The target was the DUF2489 domain-containing protein from Shewanella gelidii, modelled as the chain below, which may be one domain of it.

Target sequence: MTSYAAYLLFKLKKQNMAQKQEQQRQSKLQQQKRNAIYADIRYIAQAMIDDRCELSEGVMRIAKLFEQAAMAEHVQTEYPGIFAHFAVIEHHPIMNARKQLDKQARMKLDLKRMKSESKLEQSILEDAKKLIDFNNKIH

Starting binder sequence: GFTSKDGREIWLELEAIREKLRGKSREEKAKILAKLFRRYMSAKLAEEYAEAFIEIMEEEEAQ

The predicted pose of the binder on its target:
């Protein structure tokens, strides 16, 4: 084997090792991000059960966290109360955007939210009870 | 505002009176609904929520 060929093989092996190490580091970072999302889901679900978080706030936050984890379509059948209510409220403006609405439009949205909360409360809280120990393990 | 529990109770009462509202004028509906909402809020807010609910019912009928 020539000295130039040995040099090229060594250089290629070094590049492959560095690429593998970078891939492993990125995988760990992604897992840490997912684990933080799962912890937030469990915390919000517990807050809903403890009546420390309003139903619509909890539903919105949990559904958005599932979207951040790219899981929302995957879990919709497992948490039907949460995602049914989310479908009602997901486009409702919040904070400053809500204040920009005229009063009548704001009150109509409030009534539609209250209707959905009244219909779905028990289903939402049953979903929250399943979520208090959520860890994304499939069984 | 009022709590999520108040909102859920209000909706049970609203569903219970929807049949009584059938055939009534818009002004009669507004009076009946304002009485219902007044149990949970000020008279001014109750009138405003009554109008908002009437608009929702009208939108449902137009579908």
């Amino acid at each position: 084997m020539t000295s130039y060929a040995a040099y090229l093989l060594f250089k290629l092996k070094k590049q492959n090792m560095a690429q593998k190490q970078e891939q492993q580091r990125q995988s760990k970072l992604q897992q840490q991000k997912r684990n933080a999302i799962y912890a937030d889901i469990r915390y919000i679900a517990q807050a809903m059960i403890d009546d420390r978080c309003e139903l619509s706030e909890g539903v919105m936050r949990i559904a958005k966290l599932f979207e951040q984890a790219a899981m929302a379509e995957h879990v919709q059948t497992e948490y039907p109360g949460i995602f049914a209510h989310f479908a009602v409220i997901e486009h409702h403006p919040i904070m400053n955007a809500r204040k920009q609405l005229d009063k009548q439009a704001r009150m109509k949205l409030d009534l539609k939210r209250m209707k959905s909360e009244s219909k779905l409360e028990q289903s939402i809280l049953e979903d929250a009870k399943k979520l208090i120990d959520f860890n994304n393990k499939i069984h | 505002g009022f709590t999520s529990k108040d909102g859920r109770e209000i909706w049970l009462e609203l569903e219970a009176i929807r049949e009584k509202l059938r055939g009534k004028s818009r002004e009669e509906k507004a009076k009946i609904l304002a009485k219902l909402f007044r149990r949970y809020m000020s008279a001014k807010l109750a009138e405003e929520y009554a109008e908002a609910f009437i608009e929702i019912m009208e939108e449902e009928e137009a579908q």

All structures and outcomes reported here were computed, and no experiment has tested whether any of these designs binds.

E48G, in helix 3 of the binder, was predicted to improve binding. E48 had packed against target K103 and M107 and formed a salt bridge with K103; G48 kept only slight contact with target Q104 and M107. The gains were at neighboring binder residues: Y49 now packed on target D110, E51 on Q104 and F53 on L111. A plausible inference is that the small glycine let these neighbors sit closer, which outweighed the lost charge pair. The variant became the incumbent.

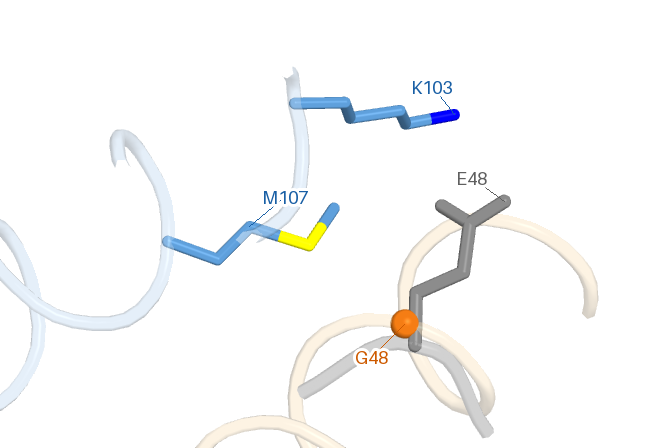
Close-up of E48G, with the old side chain in gray, the new one in orange and target residues K103 and M107 in blue. Only one of the repeated predictions is pictured each time, with dashes for its possible hydrogen bonds; the discussion ignores those that don't recur across predictions.

The next variant combined G7Q, in helix 1, with G48A, in helix 3. In this variant, recognition of the target was predicted to be much poorer than in the incumbent. Q7 gained a hydrogen bond to target R113 and packing on M114, and A48 packed on M107. Against this, binder R8 no longer packed on target E117 and S118, and Y49 lost D110. The added contacts evidently did not compensate, but the two substitutions cannot be separated. The incumbent kept both glycines.

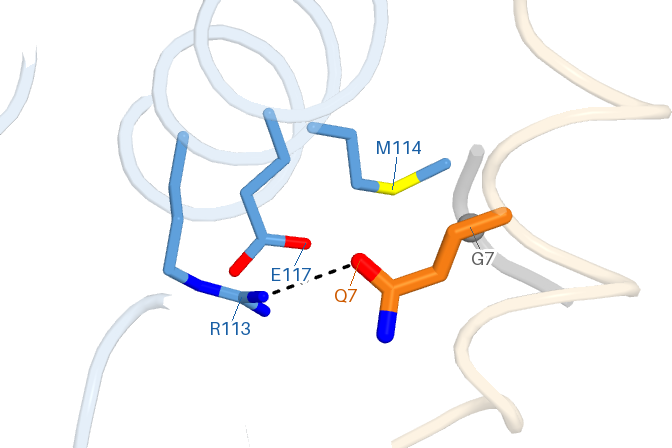
Close-up of G7Q, with target residues R113, M114 and E117.

R8T, in helix 1, was then paired with E60R, in helix 3. Relative to the incumbent, the pair was predicted to disfavor complex formation with the target. R8 had packed on target L55, E117, S118 and E121, with a salt bridge to E121; T8 touched only S118. E60 had formed a salt bridge with target K115, whereas R60 placed a like charge near it. Both changes removed favorable charge pairing, a likely reason for the loss, although their shares are unknown. Neither was carried forward.

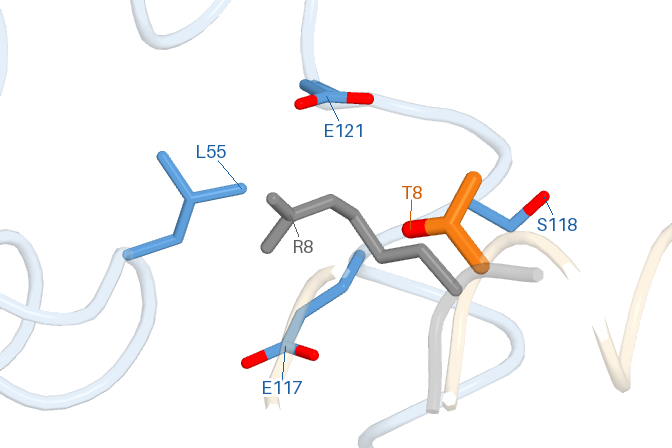
Close-up of R8T, with target residues L55, E117, S118 and E121.

E51K and I56V, both in helix 3, had no appreciable effect on predicted binding. K51 still packed on target Q104, as E51 had, despite the reversed charge. V56 kept its contact with target K108 but lost those with L111 and K112, as might be expected of a shorter side chain, while binder I10 gained packing on M114. The two substitutions were tolerated together, though opposing effects could have canceled. The incumbent was retained.

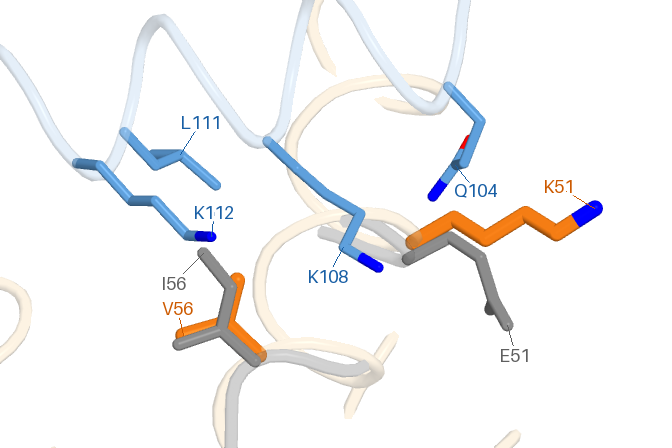
Close-up of I56V and E51K, with target residues Q104, K108, L111 and K112.

The following variant carried L14R, in helix 1, and Y49R, in helix 3. Its recognition of the target was predicted to be far poorer than that of the incumbent. L14 had made only slight contact with target L111, but Y49 had packed on M107, D110 and L111 and hydrogen-bonded to D110. The variant's pose was not predicted reliably, so its new contacts cannot be read. Loss of the aromatic ring at position 49 may have contributed, but L14R changed at the same time. Both original residues stayed.

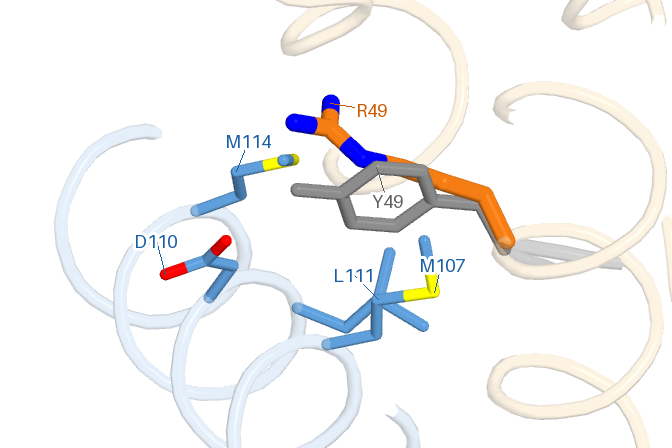
Close-up of Y49R, with the variant laid onto the earlier design's pose and target residues M107, D110, L111 and M114 shown.

I17V was a single substitution in helix 1. Relative to the incumbent, it seemed to leave predicted complex formation unaffected. Neither I17 nor V17 had a steady contact with the target, and the change only trimmed one hydrophobic side chain to a slightly smaller one. The neutral prediction fits a position away from the interface. I17 was kept.

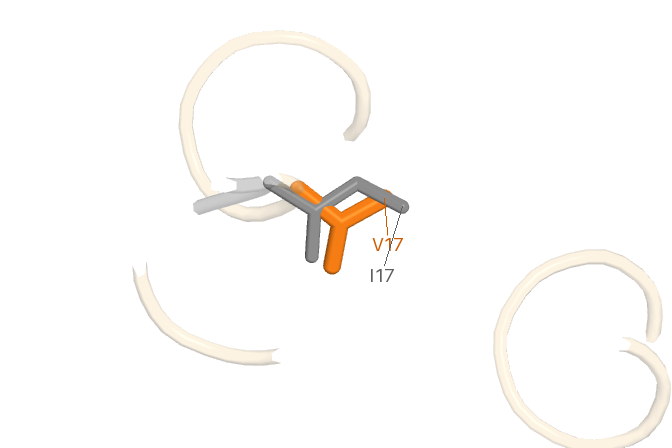
Close-up of I17V, where no target residue is close enough to be drawn.

A16P, in helix 1, together with G48E, in helix 3, was predicted to weaken binding. Position 16 had no steady target contact before or after. E48 regained its packing on target K103 and M107 and its salt bridge with K103, but Y49 lost D110 and E51 lost Q104. G48E exactly undid the earlier E48G substitution, so a loss was already expected from that change alone. Proline generally fits poorly inside a helix, but whether A16P added to the penalty was not isolated. The incumbent kept A16 and G48.

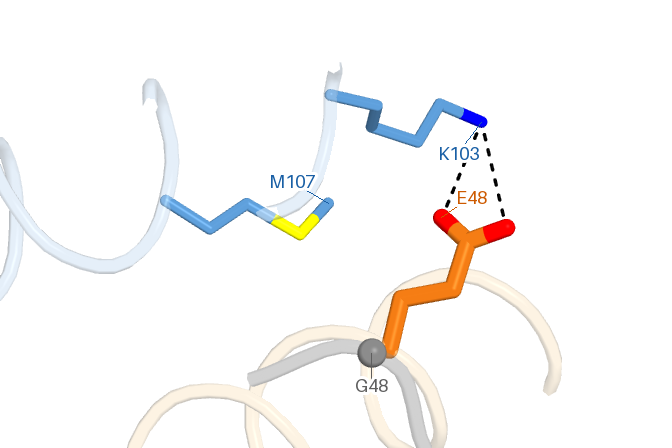
Close-up of G48E, with target residues K103 and M107.

F2P, in the loop before helix 1, was combined with E55Q, in helix 3. In this variant, recognition of the target was predicted to be improved over the incumbent. P2 still packed on target M114, as F2 had. Q55 kept its packing on K108 but lost the salt bridge with K108 and the contact with Q104. Elsewhere, the backbone of binder G48 gained a hydrogen bond to target Q104, while W11 lost M114. These mixed changes do not clearly explain the gain, nor show which substitution produced it. Both were carried forward in the new incumbent.

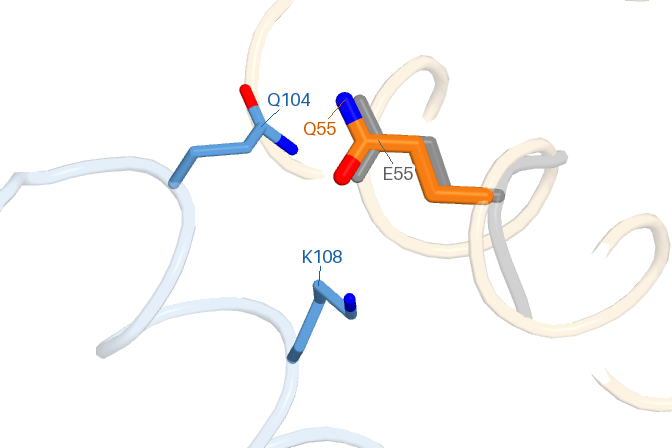
Close-up of E55Q, with target residues Q104 and K108.

L12A, in helix 1, and Y49H, in helix 3, came next. Relative to the incumbent, the pair was predicted to disfavor complex formation strongly. L12 had only grazed target S118, and A12 had no steady contact. H49 still packed on M107 and L111 but lost both the packing and the hydrogen bond to D110. Binder S4 also lost a hydrogen bond to E117, and R8 its packing there. The lost D110 contacts at position 49 are a likely contributor, though L12A was not tested separately. The incumbent was unchanged.

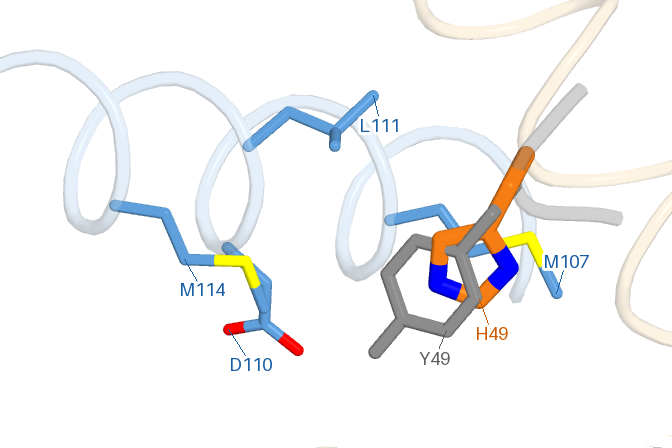
Close-up of Y49H, with target residues M107, D110, L111 and M114.

R8A, in helix 1, with Q55F, in helix 3, was predicted to weaken binding. A8 packed only on target S118, losing L55, E117, E121 and the salt bridge with E121. F55 still packed on K108, as Q55 had, but the backbone hydrogen bond from G48 to Q104 disappeared. Alanine can neither reach as far as arginine nor pair with the acidic target residues, which probably counted against the variant; Q55F may also have contributed. R8 and Q55 remained.

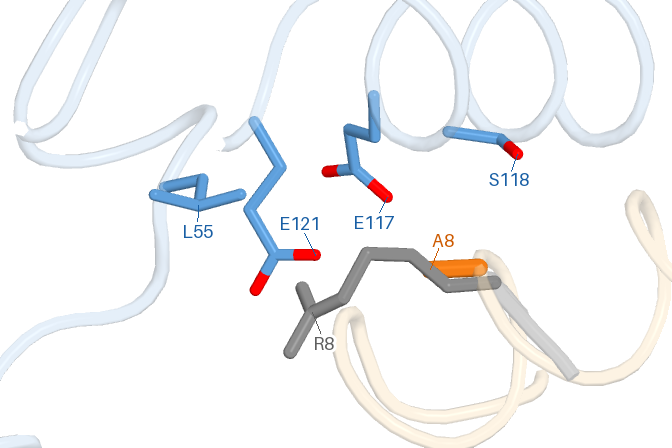
Close-up of R8A, with target residues L55, E117, S118 and E121.

Another pair joined G7S, in helix 1, to A52F, in helix 3. In this variant, recognition of the target was predicted to be far poorer than in the incumbent. S7 packed on target M114 and hydrogen-bonded to E117, and F52 touched Q104, M107, K108 and L111, where A52 had touched only M107 and K108. Yet R8 lost packing on E117 and E121, and the G48 backbone hydrogen bond to Q104 was lost. Phenylalanine's bulk may have disturbed the surrounding fit, but the separate effects are unknown. Neither substitution was kept.

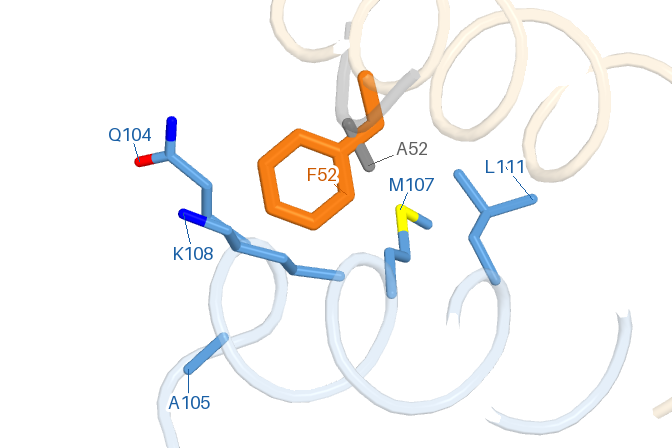
Close-up of A52F, with target residues Q104, A105, M107, K108 and L111.

L12W, in helix 1, and I56M, in helix 3, seemed to leave predicted complex formation unaffected relative to the incumbent. W12 formed a hydrogen bond to target S118, which L12 had barely reached. M56 packed on K108 and L111 just as I56 had, consistent with one hydrophobic side chain replacing another. The extra hydrogen bond brought no visible benefit in the combined prediction. The incumbent kept L12 and I56.

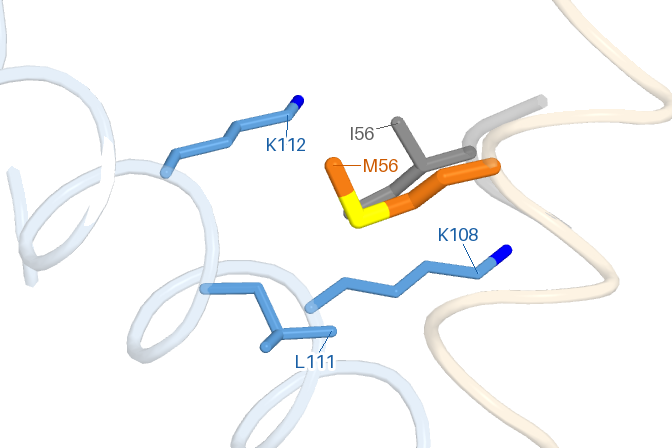
Close-up of I56M, with target residues K108, L111 and K112.

L14F, a single substitution in helix 1, had no appreciable effect on predicted binding. L14 had made slight contact with target L111; F14 had no steady contact. Binder W11 gained M114 but lost L111, and R8 lost packing on E117 and S118. The contacts do not explain why these shifts left the outcome level, though the position remained hydrophobic. L14 was retained.

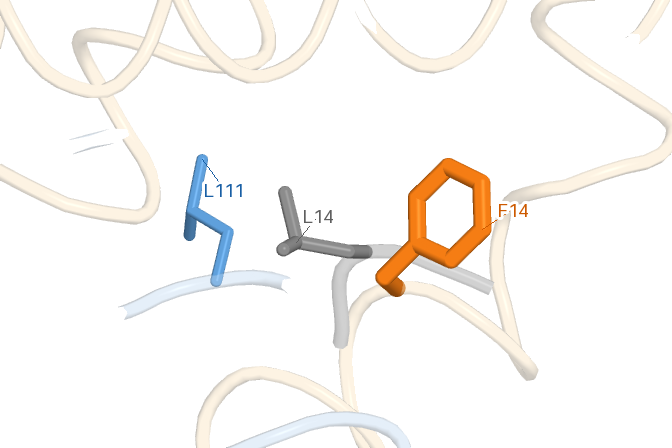
Close-up of L14F, with target residue L111.

T3S changed the loop before helix 1. In this variant, recognition of the target was predicted to be equal to that of the incumbent. T3 and S3 both lay at the edge of contact with target E54, and both are small and polar, so little change would be expected. T3 stayed in place.

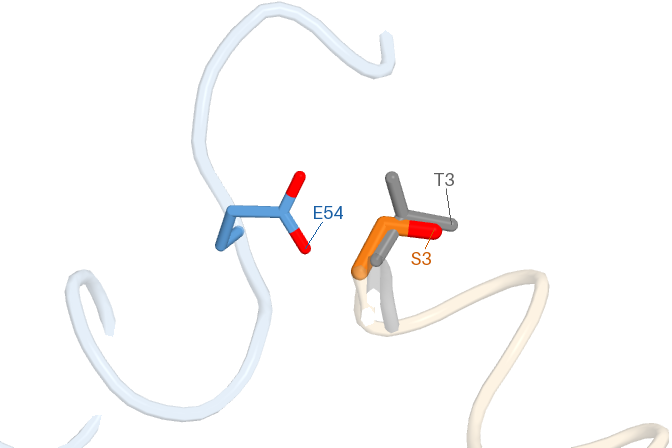
Close-up of T3S, with target residue E54.

W11Y and L12K, adjacent in helix 1, were introduced together. Relative to the incumbent, they were predicted to favor complex formation with the target. W11 had packed on target L111, K115 and S118; Y11 packed on M114 and K115. K12, like L12, made only slight contact with S118, and binder S4 lost a hydrogen bond to E54. Y11 preserved an aromatic contact with K115, but the contacts do not account for the gain or assign it to either substitution. Both entered the new incumbent.

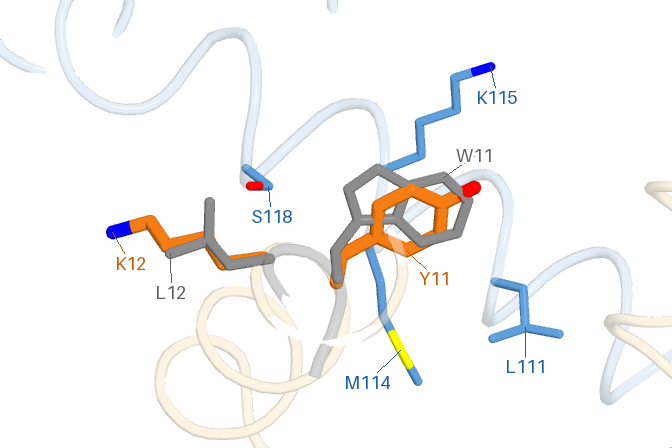
Close-up of W11Y and L12K, with target residues L111, M114, K115 and S118.

Y11F, in helix 1, with Y49Q, in helix 3, was predicted to weaken binding severely. F11 kept the packing of Y11 on target M114 and K115. Q49 packed only on M107, losing D110, L111 and the hydrogen bond to D110. Since the contacts at position 11 were preserved, the loss at position 49 is the likelier cause, although the pairing leaves this unproven. The incumbent stood.

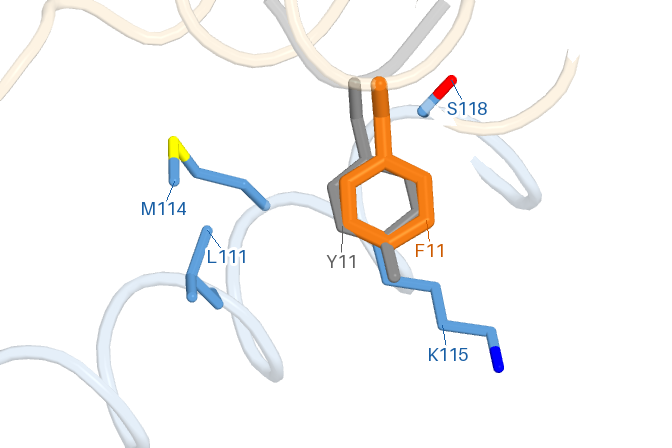
Close-up of Y11F, with target residues L111, M114, K115 and S118.

The best design overall was therefore the one carrying F2P, W11Y, L12K, E48G and E55Q, predicted to be far better than the starting design.

Final binder sequence: GPTSKDGREIYKELEAIREKLRGKSREEKAKILAKLFRRYMSAKLAEGYAEAFIQIMEEEEAQ

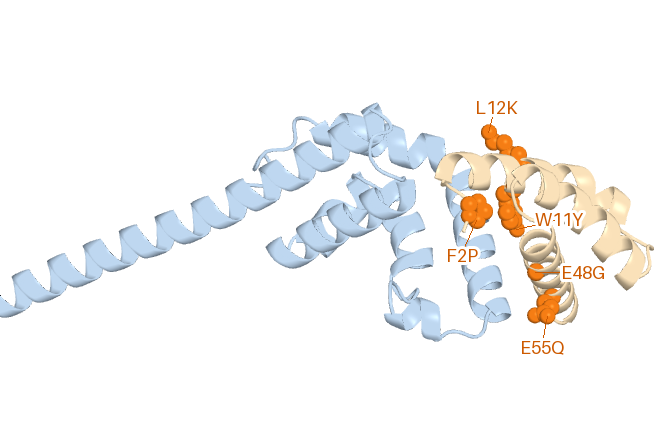
The whole final complex, with the target in pale blue, the binder in pale orange and the side chains that differ from the start as orange spheres.

Overall, the predictions favor a binder that presents helices 1 and 3 to a target surface mixing hydrophobic residues (M107, L111, M114) with lysines and acids. Position 49 appears most demanding: tyrosine packed on M107, D110 and L111 and hydrogen-bonded to D110, and arginine, histidine and glutamine all accompanied large predicted losses, each alongside another substitution. Position 8 favors arginine, whose positive charge suits target E117 and E121; threonine and alanine both fared worse, again in pairs. Position 60 probably favors an acid facing K115.

Position 48 favors glycine, even at the cost of a salt bridge with K103, which shows that an added charge pair need not help. Position 11 accepts an aromatic residue against M114 and K115, with tyrosine present in the best design. Position 56 tolerated other hydrophobic side chains, and position 14 tolerated phenylalanine. Substitutions at G7 and a bulky residue at position 52 are best avoided, with the caution that neither was tested alone. More contacts did not reliably mean a better prediction; those lost at neighboring residues deserve equal attention.